Biochemist: The target is a DUF2288 domain-containing protein.

Target sequence: MSSPQSPEEIKAKLNLETSRIHWHELQTYYARGQVVRVAPELDLLNVAAQLAADNKAQFEHWMSGGQVGEVAPDLARAWYDRNAELWAVVIAPWVLVQDRSGERLH

Starting binder: SNDDDDEAEDEALLKKVRIDIFLQKQDLRKYQREFREYLFEKGPDLDPDELKREIKEYNKYVKKIEKIIKKLEKLKAEIEKRIARRRRRQ

The two are predicted to dock like this:
């Protein structure tokens, strides 16, 4: 039985569950306040792992620094207008999203 | 000036309320996950009346916390309106 003890193993498991999704499909979650924006300089899978681990101190730090937070109305409008393609990871009830313009996985 | 100080106070309060809402929601998620795990492990061994009572108490607590979160969301909206009104006057 393998244990997901290492950060790399945890991230690999989450990466298999990460999906690309278009903003129009996320609007209901956004209206419910369930979408969490992750700044492009952060590792989306690491942020997801910390959320799954209930690391409140890390999230308070990221949110205070503006790297994690709500999707501002102006940004949501911009994403709506172009139906932005975002990377998303679900840690229920949250949907973490990150705009990685130009980056794609096979 | 007083307008600059008021805006800074509102922005700081808004940030704090946003963080508080998120952390409260995350605490609720943790509580719900832990209760679900408890029922999975211990539920088969619980007396049916006790099980029913525990689920009822759980639902009651979740509703109480959701009501608190709704109050915080309303506070957030009030602060956002105050900021918007001030910016229109500037």
């Amino acid at each position: 039985m393998s244990s997901p003890q290492s950060p790399e193993e945890i991230k690999a498991k989450l990466n298999l569950e990460t999906s690309r999704i278009h903003w129009h499909e996320l609007q209901t979650y956004y209206a419910r306040g369930q979408v969490v924006r992750v700044a492009p300089e952060l590792d989306l899978l690491n942020v997801a792992a910390q959320l799954a681990a209930d690391n409140k101190a890390q999230f308070e730090h990221w949110m205070s620094g503006g790297q994690v937070g709500e999707v501002a109305p102006d940004l949501a409008r911009a994403w709506y207008d172009r139906n932005a393609e975002l990377w998303a990871v679900v840690i229920a009830p949250w949907v973490l999203v990150q705009d990685r313009s130009g980056e794609r996985l096979h | 000036s007083n307008d600059d100080d008021d805006e800074a106070e509102d922005e700081a309060l808004l940030k704090k309320v946003r963080i508080d809402i998120f952390l409260q929601k995350q605490d609720l998620r943790k509580y719900q996950r832990e209760f679900r795990e408890y029922l999975f492990e211990k539920g088969p061994d619980l007396d049916p009346d006790e099980l029913k009572r525990e689920i009822k108490e759980y639902n009651k607590y979740v509703k109480k916390i959701e009501k608190i979160i709704k109050k915080l969301e309303k506070l957030k909206a009030e602060i956002e309106k105050r900021i918007a009104r001030r910016r229109r006057r500037q």

Where is the site?

Structural biologist: The binder's first helix lies across the target's hydrophobic L51, F59, M63 and W94, with charged D54, K56, E60 and E70 nearby. Every structure and binding verdict here is computed, not measured.

Biochemist: Should I expect the binder swap I19V to leave binding intact?

Structural biologist: No, predicted binding worsens. I19 rests against the target's M63 and S64. Valine is a carbon shorter and may not reach as well, but this variant has no reliable pose to check.

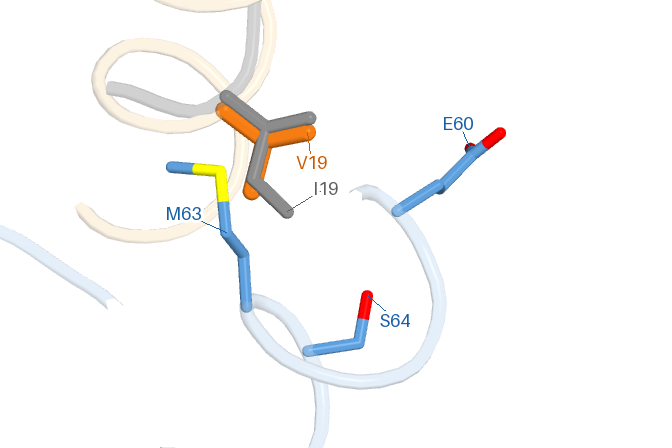
I19V near target E60, M63 and S64, with the old side chain gray, the new one orange and target residues blue. These views use one predicted model apiece and draw its polar contacts as dashes; only those that persist from model to model count as bonds in the text.

Biochemist: Assess whether R85K damages binding.

Structural biologist: It doesn't; predicted binding is stable. Neither residue makes a lasting target contact from this spot on the second helix.

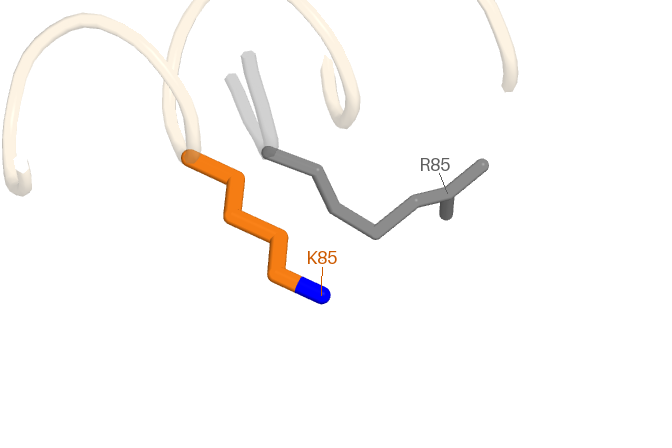
R85K, with no target residue close enough to draw.

Biochemist: Is K25S likely to hurt the interaction?

Structural biologist: Yes, it is predicted to. K25 lies against the target's W94, and serine is probably too short to replace that contact, though the variant's placement is uncertain.

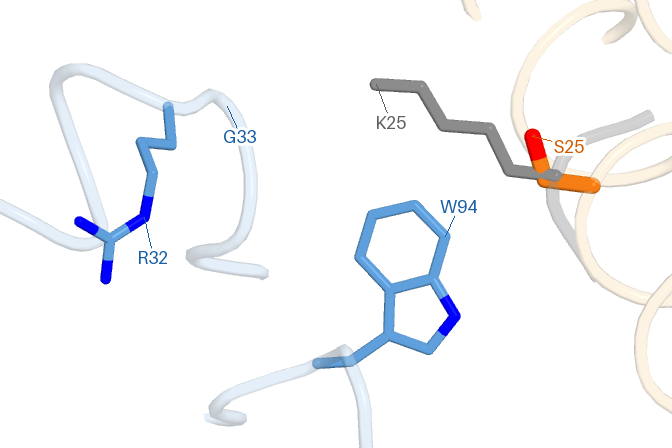
K25S near target R32, G33 and W94.

Biochemist: Say whether F22Y hurts or helps.

Structural biologist: It hurts predicted binding badly. F22 nestles among the target's L51, F59, M63 and W94. The variant yields no dependable pose, but I infer that this greasy pocket accommodates the added hydroxyl poorly.

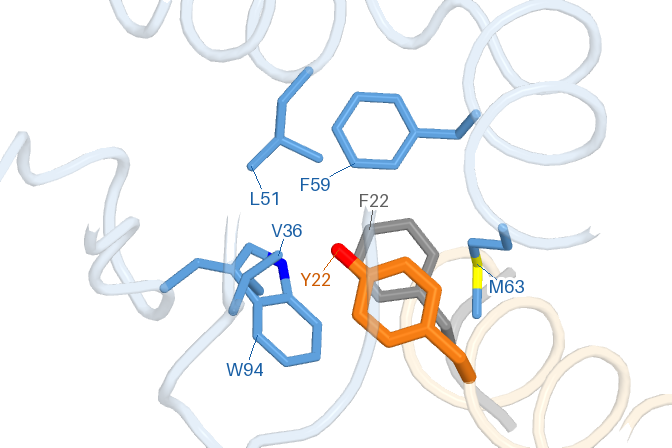
F22Y near target V36, L51, F59, M63 and W94.

Biochemist: What does Q24E do to the strength of the complex?

Structural biologist: Nothing notable in the prediction. Although it is on the first helix, position 24 has no regular target partner before or after.

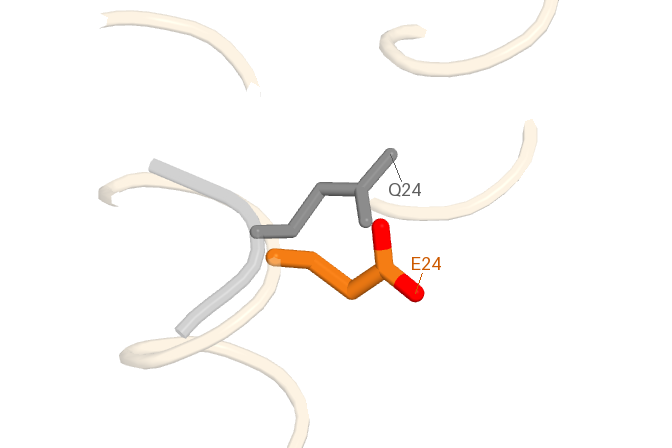
Q24E, with no target residue close enough to draw.

Biochemist: Where does R18Q with I65K land relative to the parent sequence?

Structural biologist: Above it in predicted binding, so this becomes the parent sequence. R18's salt bridge to the target's E70 gives way to a hydrogen bond from Q18, which still leans on E70. Position 65, on the second helix, stays off the interface, and the binder's Q26 loses its hydrogen bond to the target's L51 backbone. These contacts don't explain the gain, and neither swap can be credited alone.

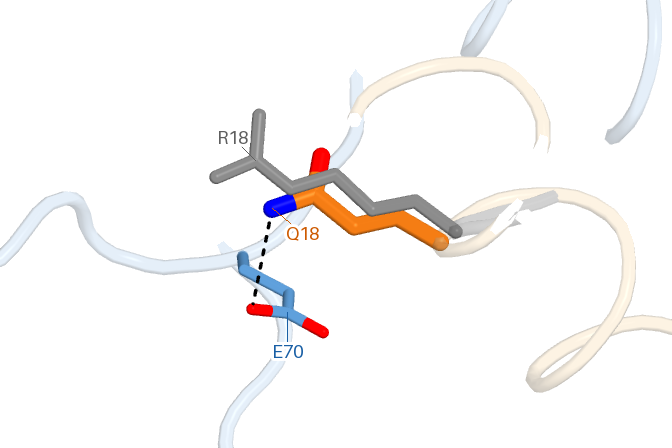
R18Q beside target E70.

Biochemist: Should I expect K25R with K30E to change binding?

Structural biologist: Yes, the prediction is far worse. R25 keeps the contact with the target's W94 and adds hydrogen bonds to the R32 and G33 backbone. But E30 puts a negative charge against the target's D54, where lysine lay before. The binder also loses R29's salt bridge to D54, L23's contact with E60 and D27's packing against K56. Repulsion is a plausible cause, though the swaps come together.

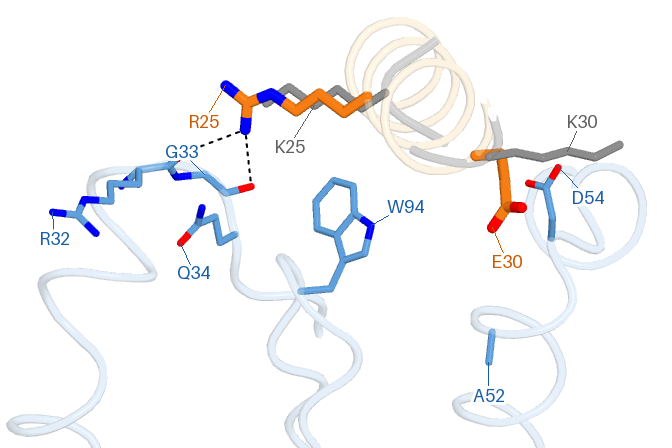
K25R and K30E near target R32, G33, D54 and W94.

Biochemist: Assess whether R29K damages binding.

Structural biologist: It does; predicted binding suffers. R29 forms a salt bridge with the target's D54 and a hydrogen bond to the A92 backbone. Lysine keeps the hydrogen bond and touches P93, but drops the bridge. Side-chain shape may matter, since the charge is unchanged.

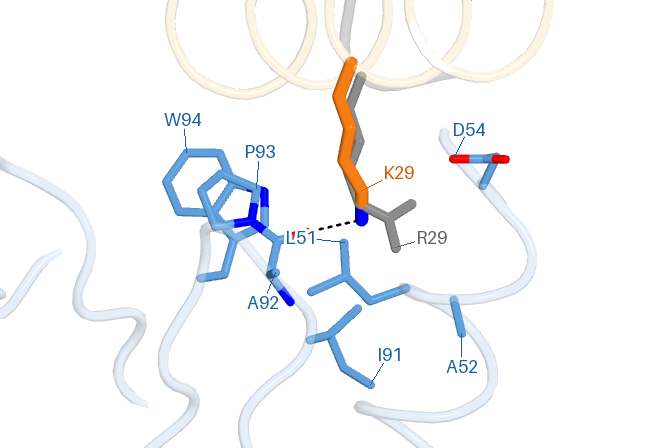
R29K near target D54, A92, P93 and W94.

Biochemist: Is R29H likely to hurt the interaction?

Structural biologist: No, it is predicted to help greatly, and it joins the parent sequence. Histidine gives up both of arginine's polar links and settles against the target's P93. Losing the D54 bridge therefore can't by itself explain lysine's result. A compact ring may suit this loop better than a flexible chain, but the contacts don't account for so large a gain.

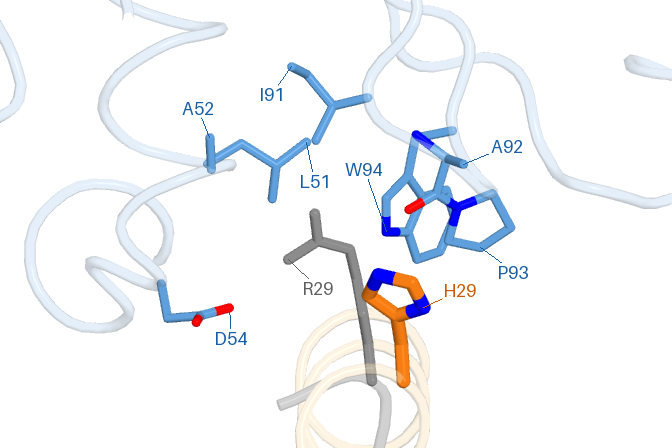
R29H near target D54, A92, P93 and W94.

Biochemist: Say whether Q26M hurts or helps.

Structural biologist: It helps predicted binding and is carried forward. Q26 touches the target's L51 and hydrogen-bonds to D54 and W94. Methionine trades those bonds for packing against L51, D54, K56, F59 and W94. Meanwhile the binder's F22 gains contact with V36, and K25 eases off W94. A flexible nonpolar chain probably fills this largely hydrophobic patch better than an amide.

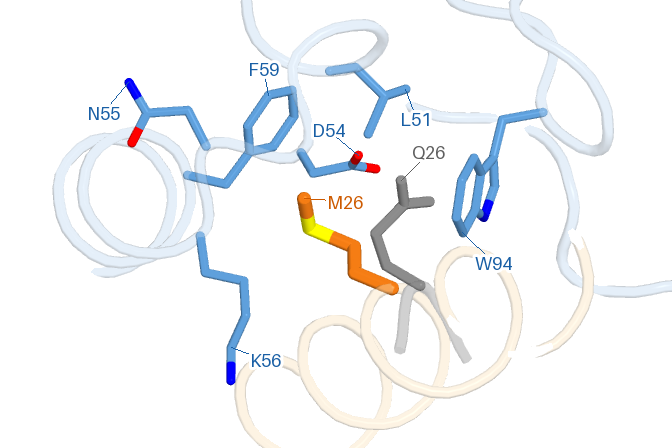
Q26M near target L51, D54, K56, F59 and W94.

Biochemist: What does L23F do to the strength of the complex?

Structural biologist: It weakens the modelled complex. Phenylalanine keeps leucine's contacts with the target's K56 and E60 and reaches F59. But the binder's M26 loses F59, I19 loses S64, and D27 stops packing against K56. The larger ring seems to disturb its neighbours' fit.

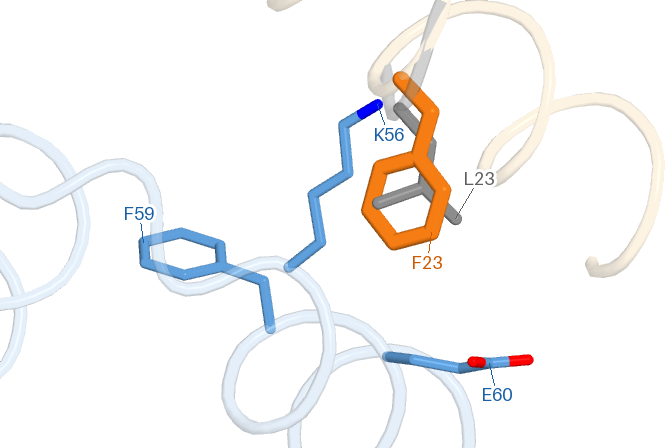
L23F near target K56, F59 and E60.

Biochemist: Where does K15Q with R87Y land?

Structural biologist: On par in predicted binding, so the parent sequence stays. K15 touches the target's S64 and hydrogen-bonds to its backbone, while glutamine bonds to the backbone of both M63 and S64, perhaps an even trade. On the second helix, R87 only grazes the target's D74, and tyrosine finds no lasting partner.

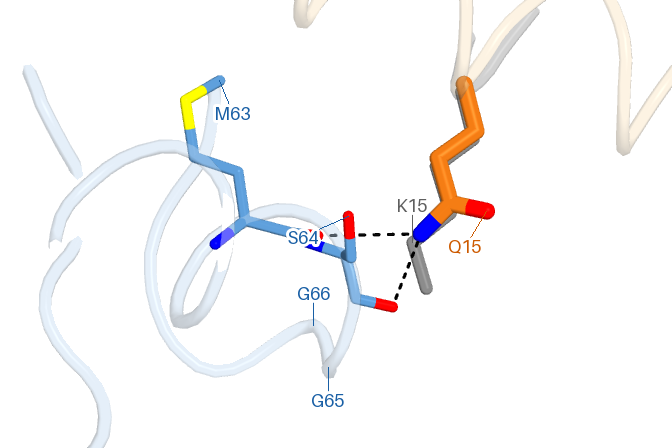
K15Q near target M63, S64, G65 and G66.

Biochemist: Should I expect F40K to change binding?

Structural biologist: No, it is predicted to stay intact. The chemical change is big, but neither side chain consistently meets the target from this far along the first helix.

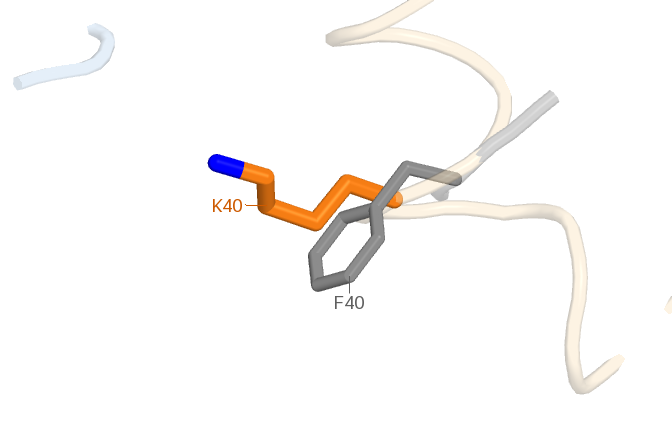
F40K, with no target residue close enough to draw.

Biochemist: Assess whether F22M damages binding.

Structural biologist: It doesn't; predicted binding holds. Methionine keeps the target's F59, M63 and W94 while letting go of V36 and L51. Taken with tyrosine's result, this suggests that the pocket needs nonpolar bulk more than a ring.

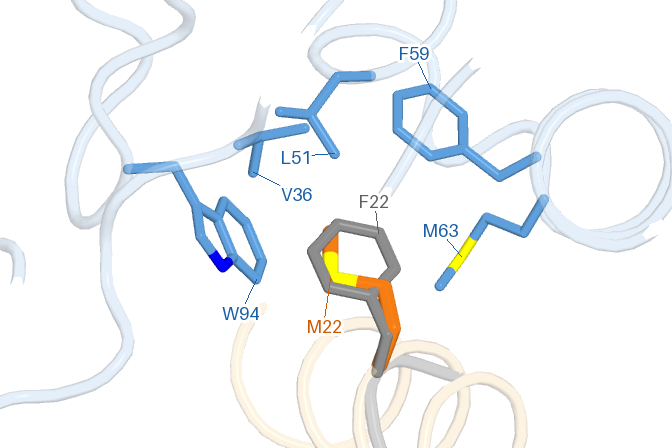
F22M near target V36, L51, F59, M63 and W94.

Biochemist: Is K25Q likely to hurt the interaction?

Structural biologist: No, the prediction stays about the same. K25 now only brushes the target's G33 and W94, and glutamine still brushes W94. Serine's penalty may reflect its shortness, or the closer W94 contact in the starting binder.

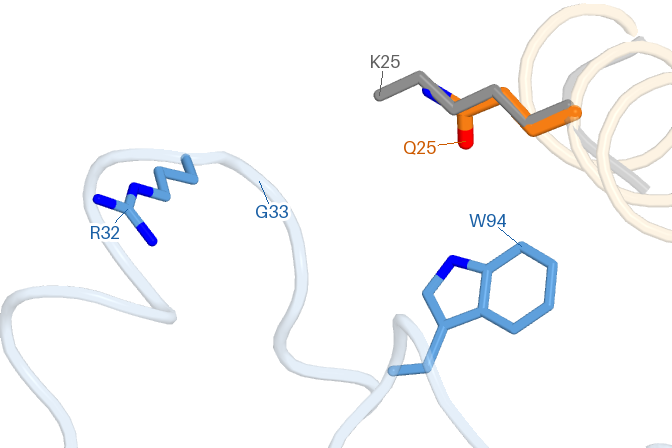
K25Q near target R32, G33 and W94.

Biochemist: Say whether F22M with K25Q hurts or helps.

Structural biologist: Neither, by prediction. M22 again sits against the target's F59, M63 and W94 without V36 or L51, and Q25 skims G33 and W94 as lysine does. The swaps are tolerated together as well as apart.

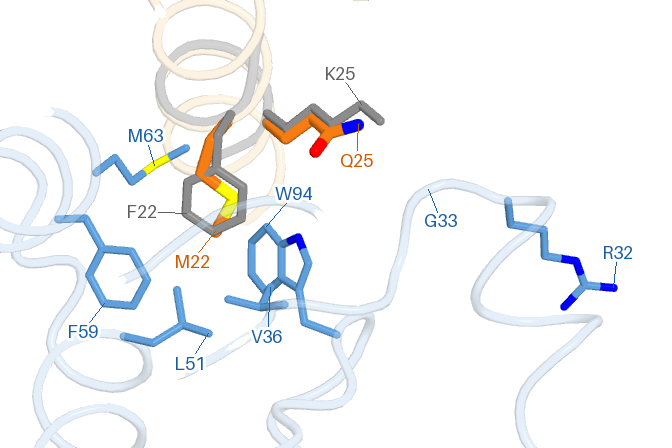
F22M and K25Q near target G33, V36, L51, F59, M63 and W94.

Biochemist: What does K25R alone do to the strength of the complex?

Structural biologist: Nothing notable is predicted. Arginine makes only glancing contact with the target's W94, much like lysine. That points toward K30E in the earlier pair's large drop, although the parent sequence has changed since then.

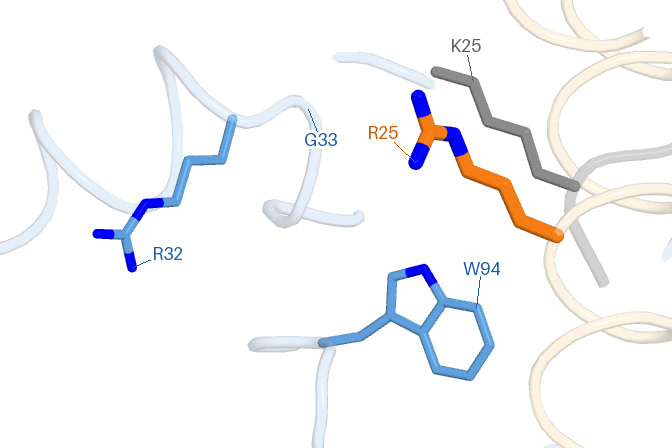
K25R near target R32, G33 and W94.

Biochemist: Which design is best overall?

Structural biologist: The one carrying R18Q, Q26M, R29H and I65K. Its predicted binding is far better than the starting binder's, and its interface is modelled with confidence.

Final binder: SNDDDDEAEDEALLKKVQIDIFLQKMDLHKYQREFREYLFEKGPDLDPDELKREIKEYNKYVKKKEKIIKKLEKLKAEIEKRIARRRRRQ

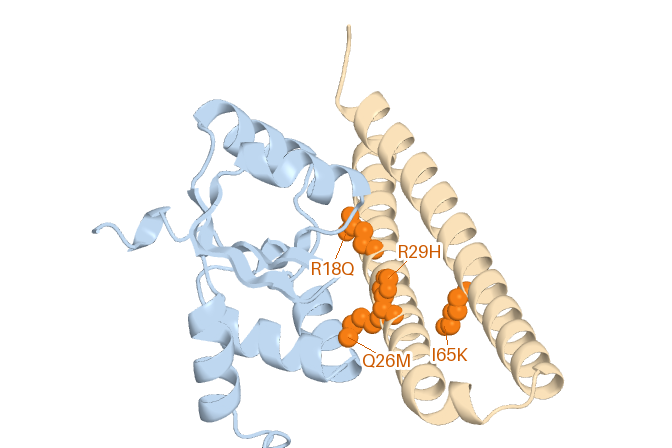
The final complex, with the target pale blue, the binder pale orange and side chains that differ from the start as orange spheres.

Biochemist: What does this target want from a binder?

Structural biologist: The predictions favor a nonpolar face on the first helix. That means phenylalanine or methionine at 22 and methionine at 26 against the target's patch around F59 and W94, flanked by isoleucine at 19 and leucine at 23. They favor histidine at 29, which in the final design touches the target's P93 and W94.

Around the rim, the best model has hydrogen-bonding side chains at 15 and 18, facing the target's S64 and E70. Its D27, R33 and K76 form salt bridges with the target's K56, D54 and E70 respectively, though no variant tests them. Position 25 accepts long polar side chains, and swaps at 24, 40 and 85 matter little.

The predictions argue against tyrosine at 22, valine at 19, phenylalanine at 23, lysine at 29 and, at least in the starting binder, serine at 25. More tentatively, they warn against a negative charge at 30, beside the target's D54.